Scientist: The target is a metallo-beta-lactamase domain-containing protein, and the site is a chemical puzzle. A strand rich in phenylalanine offers greasy side chains and backbone groups that want hydrogen-bond partners, while charged residues of both signs lie around it. A binder has to satisfy all of that at once. What are we starting from?

Colleague: A 63-residue minibinder. Its first strand lines up beside the target's strand, and its helices cover the neighboring greasy surface. Everything here, structures and outcomes alike, is computed; no experiment has tested any of it.

Target sequence: MNVVKLFFHFVLSNFSNTYILGPVEGGPALIIDPGVMDLPLLNLIERNSFYVKHILVTHNHASHVNGIKTLKRVYDADIYSNMELPFKSEFNKIEDGDELHLDSFDVDVINIPGHSPDSMIFKIQNMLFTGDALLAGEIDHDLTVFQNNELLEKVKEKIFVMDDDILIFPGHGSPTTVKAEKYFNPYLRG
Starting binder sequence: MKKKKNKIIIHAYASEKPESAEEIERMLGDFLQQSPEFKKKIKSKEVKIDDDGDYYIELEIET

Folding the sequences together gives this model.
Amino acid sequence: MNVVKLFFHFVLSNFSNTYILGPVEGGPALIIDPGVMDLPLLNLIERNSFYVKHILVTHNHASHVNGIKTLKRVYDADIYSNMELPFKSEFNKIEDGDELHLDSFDVDVINIPGHSPDSMIFKIQNMLFTGDALLAGEIDHDLTVFQNNELLEKVKEKIFVMDDDILIFPGHGSPTTVKAEKYFNPYLRG
Amino acid sequence: MKKKKNKIIIHAYASEKPESAEEIERMLGDFLQQSPEFKKKIKSKEVKIDDDGDYYIELEIET
Repeated sequence: MNVVKLFFHFVLSNFSNTYILGPVEGGPALIIDPGVMDLPLLNLIERNSFYVKHILVTHNHASHVNGIKTLKRVYDADIYSNMELPFKSEFNKIEDGDELHLDSFDVDVINIPGHSPDSMIFKIQNMLFTGDALLAGEIDHDLTVFQNNELLEKVKEKIFVMDDDILIFPGHGSPTTVKAEKYFNPYLRG
Repeated sequence: MKKKKNKIIIHAYASEKPESAEEIERMLGDFLQQSPEFKKKIKSKEVKIDDDGDYYIELEIET
């Protein structure tokens, strides 16, 4: 049985989700969409004997990147992003289909092209970190009918072909599953 | 071909420190279980206190 420890950190000021994965016994960890870097988050990282080596960015909206500058002052972490951050920083450009080998984690990078946000999805083992591309029971409501149909077709093509039991951890809102969204999301049922 | 099972331990925190077990449950409890299909995968759910006195919710999930 493979065991993974995931920290779900709900950022109340942004209504956004930050995720930290690290080895159960401690060591190099990765953080996804650090919406804040405050003392509680630092204590959580240090209590688990983690050191943050990898920062993954699903998209560069402020609520998902606000913690990066402060995080980089504490940890010598590298950044993986498709787009430039809203502040000057070096980063590793990632694209659809990339496979990242980040210490104890293998990360598959998936792009769901759409209008807002153009986001990367990270697949790690049986988990998808979907940012704002796919939310529980929702989809981006700001799209035109055409843009929405294109997004829906890409989600069906790239995500709904995966195992139903895969977990979904969005950038906002509750965790869900591929099964839940495939069969019961009112915008995605087909 | 058999699917390999994974065990995921989730520690769910809020960025503002809750004052009680009841408060972290109100902040995150229903939220974490809002999807019925995700809820079905939860083997256990427990409110805990870490060494800094912060309340969090521990979920154990098997996939």

Scientist: Take the first variant: Lys7Phe/Ala12Tyr/Tyr13Ile on the binder's first strand, plus Asp50Asn on its second. What happens?

Colleague: It is computed to be strongly unfavorable, so the starting design stays the best design so far. Binder Lys7 pairs backbone to backbone with the target's Asn2 and Val4, and Tyr13 does so with Phe8 and Phe10. Both pairings vanish. Phe7 has only slight contact with the target's Asn2, Tyr12 finds no steady partner where Ala12 rested on Phe8, and Asn50 loses the salt bridge to Arg47. A likely reason is that bulky aromatics at 7 and 12 disturb the strand pairing, though the four mutations can't be separated.

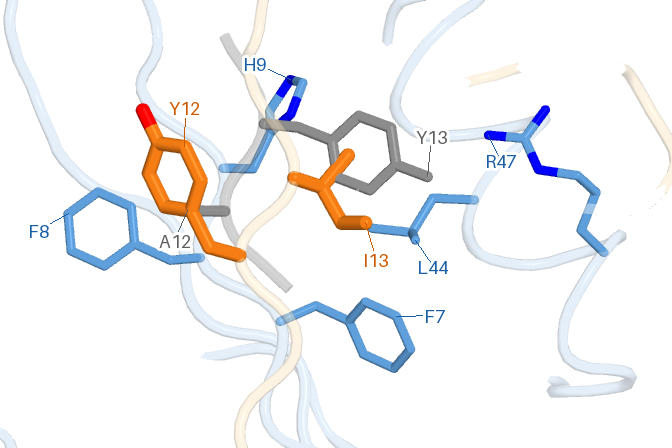
Tyr13Ile and Ala12Tyr near the target's Phe7, Phe8, His9, Leu44 and Arg47, with the old side chains gray, the new ones orange and the target's residues blue. Throughout, dashed lines are the polar contacts of just the one model drawn; the text goes by what most predictions agree on, which may be fewer bonds.

Scientist: Next, Ile10Val/Glu62Gln. Residue 10 is mid-strand and faces the target; residue 62 is on the third strand.

Colleague: This one is computed to be neutral, and the best design so far is unchanged. Binder Ile10 touches the target's Leu6 and Phe169; the shorter Val10 keeps only Leu6. Residue 62 has no steady target contact with either side chain. New hydrogen bonds from the binder's Phe31 backbone and Gln34 to the target's Ser174 may offset the lost packing.

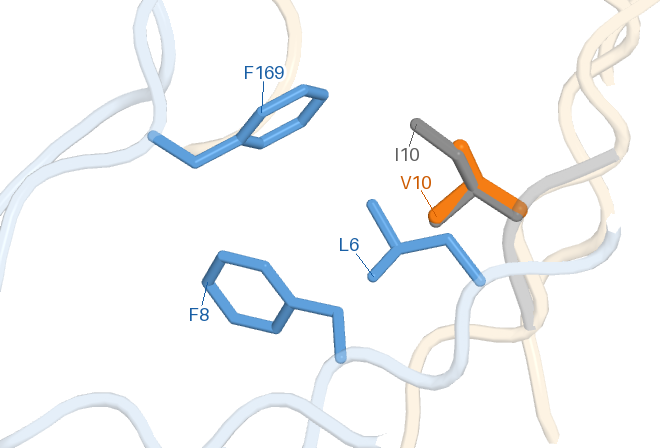
Ile10Val beside the target's Leu6, Phe8 and Phe169.

Scientist: What about Ile8Tyr/Glu16Pro/Leu32Arg/Asp51Glu, spread over the first strand, two loops and the first helix?

Colleague: The set is expected to reduce affinity, and it is not carried forward. Tyr8 actually gains: Ile8 touched only the target's Met127, while Tyr8 reaches Val4, Gln125, Asn126 and Leu167 as well, with hydrogen bonds to Gln125 and the backbone of Asn126. Pro16 still meets Leu12, and Glu51 now rests on Arg47. Arg32, however, has no steady contact where Leu32 covered the target's Phe8 and Pro175. Putting a charged side chain in that greasy spot is a plausible cost, but the variant doesn't isolate it.

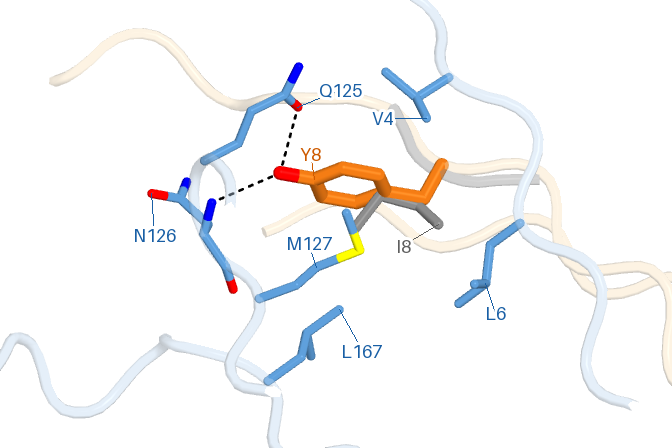
Ile8Tyr among the target's Val4, Leu6, Gln125, Asn126, Met127 and Leu167.

Scientist: Now four on the first strand: Asn6Gln/Lys7Leu/His11Phe/Ala12Leu. All but the first make the strand greasier.

Colleague: The prediction is strongly unfavorable, and the best design so far stands. Yet the contacts hardly show why. Gln6 gains hydrogen bonds to the target's Gln125 and Asn126. Leu7, Phe11 and Leu12 keep their predecessors' contacts, including the backbone pairing at 7 and 11. The losses lie elsewhere: the binder's Leu28 leaves Phe10, Leu32 leaves Phe8, and Ser15 drops its hydrogen bond to the backbone of Leu12. Those seem small beside so large a drop, so the cause stays open.

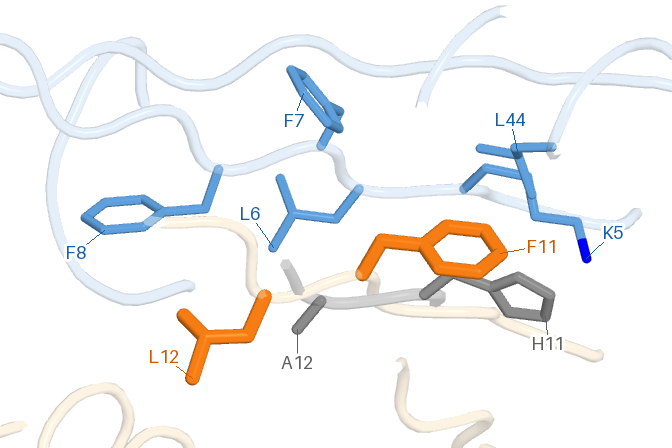
His11Phe and Ala12Leu near the target's Lys5, Leu6, Phe7, Phe8 and Leu44, with the old binder laid onto the new pose.

Scientist: Asp50His/Glu62Phe, then. Asp50 holds a salt bridge to the target's Arg47, doesn't it?

Colleague: It does, and yet the variant is computed to be about neutral; it doesn't replace the best design so far. His50 still rests on Arg47 but gives up the salt bridge. The binder's Asp54 forms one with Arg47 instead, which may make up for the loss. Phe62 picks up the target's Met1, where Glu62 had no steady contact, with no visible benefit overall.

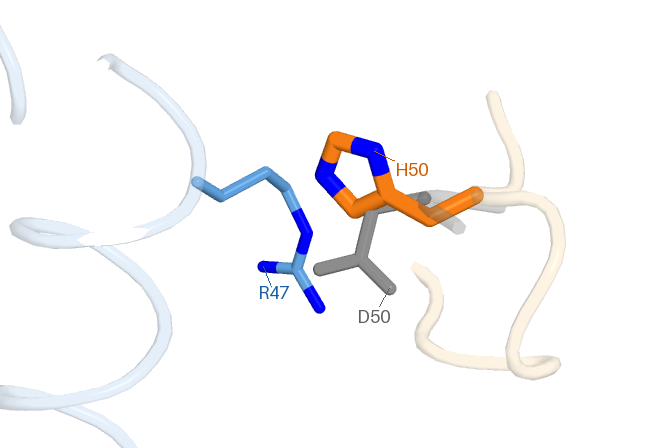
Asp50His facing the target's Arg47.

Scientist: Ala12Gly/Lys41His comes next: one mutation on the first strand, one on the second helix.

Colleague: It is computed to be unfavorable, so neither mutation is kept. Binder Lys41 makes a salt bridge to the target's Asp165 and also touches Leu167 and Thr177. His41 stays near Asp165 and Leu167 but loses the salt bridge and Thr177. Gly12 has little left to offer Phe8, and the binder's Ser35 loses its hydrogen bond to Thr176. Losing a firm positive charge opposite Asp165 is one plausible reason, with Gly12 sharing the blame.

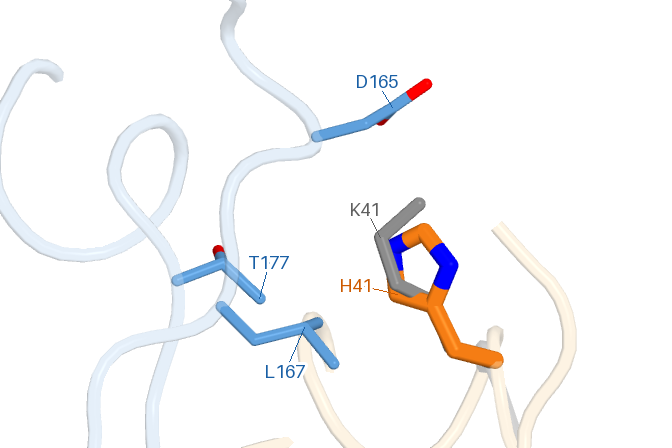
Lys41His near the target's Asp165, Leu167 and Thr177.

Scientist: Consider Ala12Val/Phe38Tyr. The second looks mild: one added hydroxyl on the second helix.

Colleague: Mild on paper, but the pair is expected to reduce affinity greatly, and the best design so far holds. Phe38 spans the target's Leu167, Phe169, Pro175, Thr176 and Thr177; Tyr38 keeps only Pro175 and Thr176. Val12 still touches Phe8. The polar hydroxyl probably suits the greasy patch around Leu167 and Phe169 poorly, although Val12 may contribute to the drop.

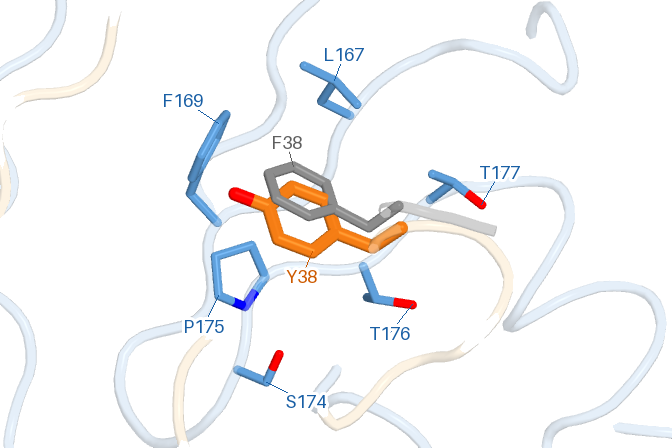
Phe38Tyr by the target's Leu167, Phe169, Ser174, Pro175, Thr176 and Thr177.

Scientist: And Gln34His/Ser35Glu, where the first helix ends?

Colleague: No real change is predicted, and the best design so far remains. His34 makes weaker contact with the target's Ser174 than Gln34 did. Glu35 loses the hydrogen bond to Thr176 but still rests on it and adds Ala180. The binder's Phe31 backbone gains a hydrogen bond to Ser174, so small losses and gains may simply cancel.

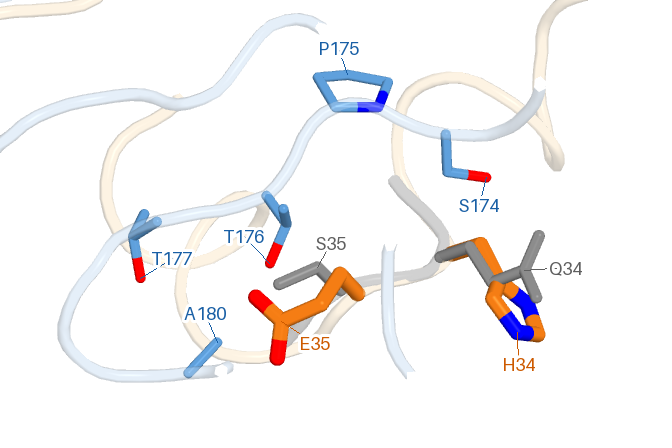
Ser35Glu and Gln34His near the target's Ser174, Pro175, Thr176, Thr177 and Ala180.

Scientist: Ala14Val/Glu37Arg flips a charge on the second helix. How does it fare?

Colleague: It is computed to be unfavorable and is left behind. Binder Glu37 forms a salt bridge with the target's Lys179; Arg37 keeps Ala180 and Phe184 but loses Lys179. Val14 has the same slight contacts as Ala14. A positive side chain facing a positive lysine is the likeliest reason.

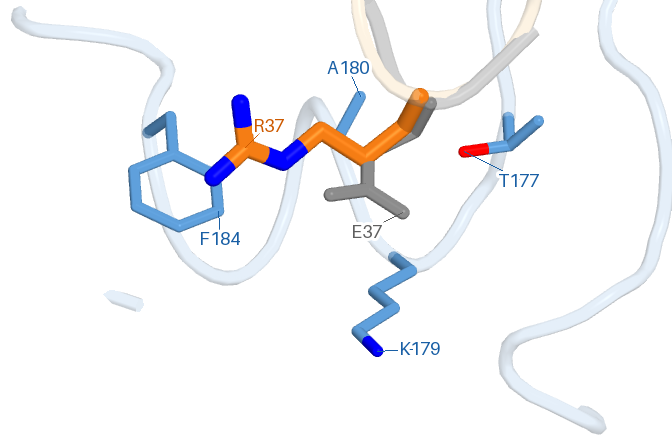
Glu37Arg near the target's Thr177, Lys179, Ala180 and Phe184.

Scientist: Ile8Leu/Ile9Asn/Ile10Lys/Lys41Asn changes the middle of the strand as well as residue 41.

Colleague: That is computed to be strongly unfavorable, with the binder placed differently on the target; the best design so far is untouched. Leu8 and Asn9 have no steady contacts, so the backbone pairing of Ile9 with the target's Val4 and Leu6 is gone. Lys10 sits loosely near Glu138 and His141 rather than on Leu6 and Phe169, and Asn41 has lost the salt bridge to Asp165. Polar and charged groups in a greasy strand probably undermine the docking, but the mutations can't be ranked.

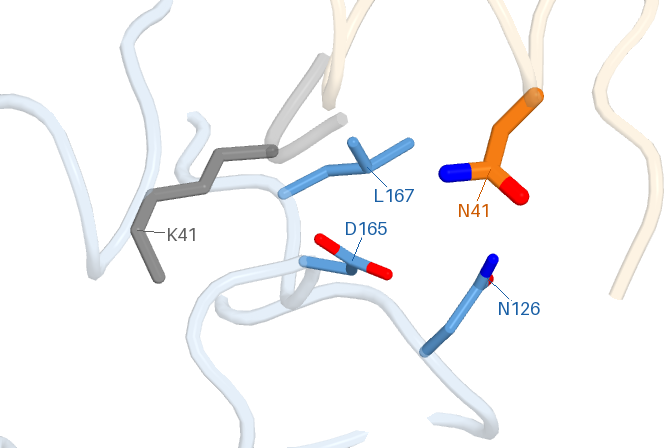
Lys41Asn near the target's Asn126, Asp165 and Leu167, with the old binder laid onto the new pose.

Scientist: Glu37Arg again, now as Gln34His/Glu37Arg. Does the new partner matter?

Colleague: The variant is still expected to reduce affinity, and the best design so far stays put. Arg37 again touches Ala180 and Phe184, but its charge now lies close to the like charge of the target's Lys179. His34 again has only light contact with Ser174. Since Gln34His also occurs in a neutral variant, the charge reversal at 37 is the stronger suspect.

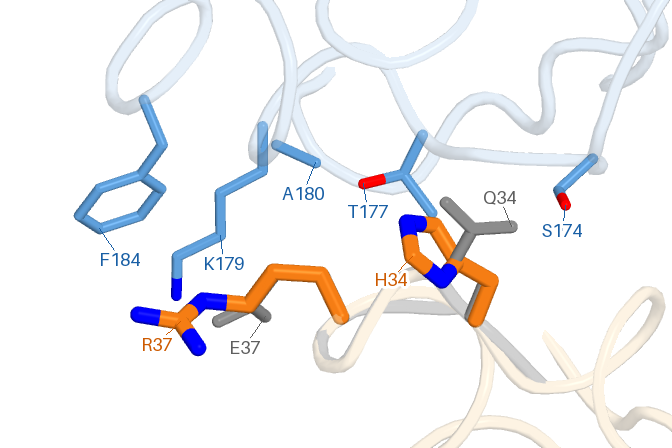
Glu37Arg and Gln34His near the target's Ser174, Thr177, Lys179, Ala180 and Phe184.

Scientist: What does Ala14Phe/Phe31Tyr do? Residue 31 is on the first helix, over the target's phenylalanines.

Colleague: It is computed to be strongly unfavorable, so Phe31 stays. Phe31 touches the target's Phe8, Phe10, Gly173 and Ser174. Tyr31 keeps Phe10 and Gly173, adds Leu12 and gains a backbone hydrogen bond to Ser174. Phe14 rests on Phe10, but the binder's Leu28 loses Phe10 and Leu32 loses Phe8. A larger, more polar side chain at 31 may fit this greasy spot badly; Phe14 could be equally responsible.

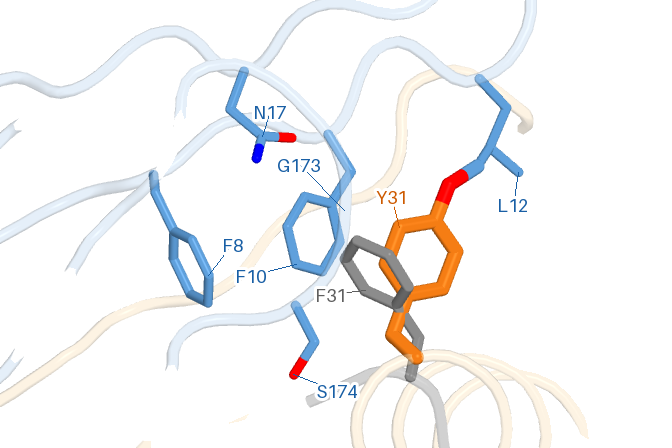
Phe31Tyr near the target's Phe8, Phe10, Leu12, Asn17, Gly173 and Ser174.

Scientist: Try Asn6Gln/Phe31Ile, then: a longer amide on the strand and a smaller greasy residue on the helix.

Colleague: This pair is computed to be favorable and becomes the best design so far. Asn6 had only slight contacts; Gln6 rests on the target's Val4 and Gln125 and hydrogen-bonds to Gln125 and the backbone of Asn126. Ile31 keeps Phe10, gives up Phe8 and Gly173, and its backbone hydrogen-bonds to Ser174. The longer reach of Gln6 is a plausible benefit, but the gain belongs to the pair.

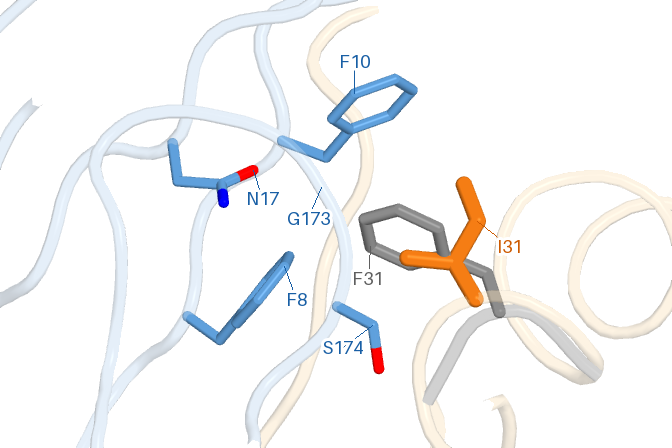
Phe31Ile near the target's Phe8, Phe10, Asn17, Gly173 and Ser174.

Scientist: Building on that, what about Ile8Asn/Ala12Asn/Ile31Leu/Leu32His?

Colleague: It is computed to be strongly unfavorable, and the design with Gln6 and Ile31 remains the best design so far. No reliable placement on the target is predicted, so there are no new contacts to compare. Before the change, Ile8 met the target's Met127 and Leu167, Ala12 met Phe8, Ile31 met Phe10, and Leu32 met Phe8 and Pro175. Polar side chains at 8, 12 and 32 plausibly weaken that greasy contact.

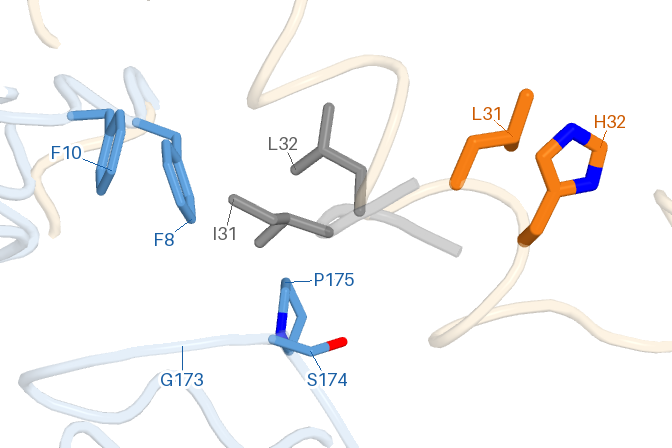
Ile31Leu and Leu32His near the target's Phe8, Phe10, Gly173, Ser174 and Pro175, with the variant laid onto the earlier design's pose.

Scientist: And Lys3His/Ile10Leu/Ser15Asp/Met27Ile on that same design?

Colleague: The four together are expected to enhance affinity, and they become the new best design so far. His3 trades Lys3's salt bridges with the target's Asp163 and Asp165 for a hydrogen bond to Asp163 and contact with Asn126 and both aspartates. Leu10 adds Phe8 to Leu6 and Phe169, and Ile27 reaches Phe10 where Met27 only grazed Leu12. Asp15 keeps its hydrogen bonds to Phe10 and Leu12 and touches His9 and Val11, though it sits near the like-charged Asp38. Better greasy coverage by Leu10 and Ile27 may help, but no single mutation can claim the gain.

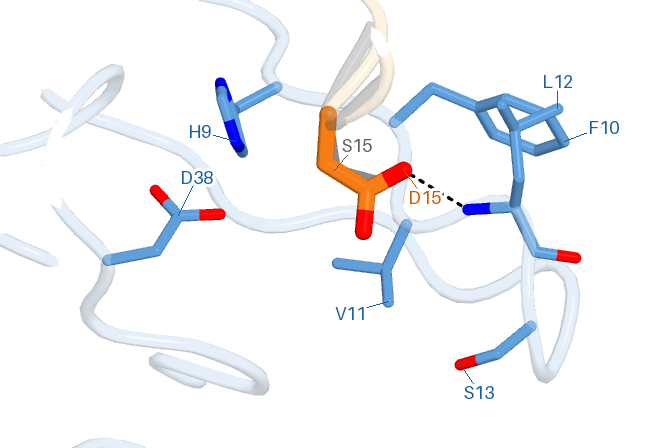
Ser15Asp near the target's His9, Phe10, Val11, Leu12, Ser13 and Asp38.

Scientist: So where does the run end?

Colleague: With that variant as the overall best, computed to be better than the start. It carries Lys3His, Asn6Gln, Ile10Leu, Ser15Asp, Met27Ile and Phe31Ile.

Final binder sequence: MKHKKQKIILHAYADEKPESAEEIERILGDILQQSPEFKKKIKSKEVKIDDDGDYYIELEIET

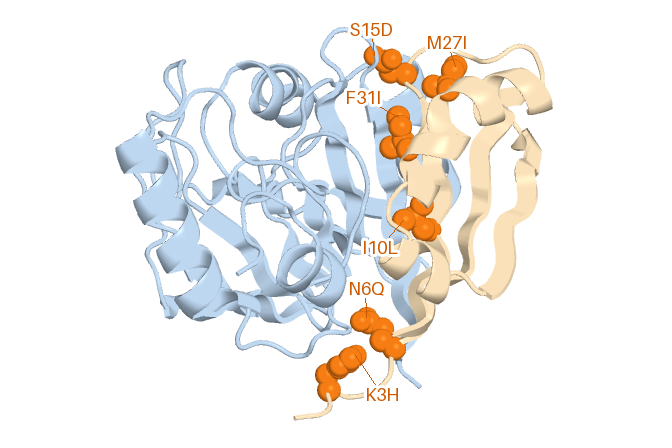
The whole final complex, with the target pale blue, the binder pale orange, and the side chains that differ from the start shown as orange spheres.

Scientist: What, then, does this target want from a binder?

Colleague: The predictions favor a first strand that keeps its backbone pairing with the target's residues 2 to 10. Along it, binder residues 8 and 10 are best kept greasy: Val10 is tolerated, Leu10 appears in the best design, and polar or charged replacements there occur only in losing sets. Ala12 is best left alone, since every set that changes it loses, though none isolates it. Gln6 looks useful for reaching Gln125 and Asn126, but can't rescue a poor combination.

On the helices, the predictions favor medium-sized greasy residues at 27 and 31, Leu at 32, and Phe at 38 against Leu167 and Phe169. Adding a hydroxyl at 31 or 38 looks risky.

For charge, keep Glu37 opposite the target's Lys179; reversing it is the most consistent warning here. Lys41 opposite Asp165 also looks worth keeping, with less certainty. An acid at 50 suits Arg47, but seems replaceable when Asp54 can step in. Positions 34, 35 and 62 tolerate the changes seen in the neutral variants. Above all, avoid polar groups against the phenylalanines and like charges face to face.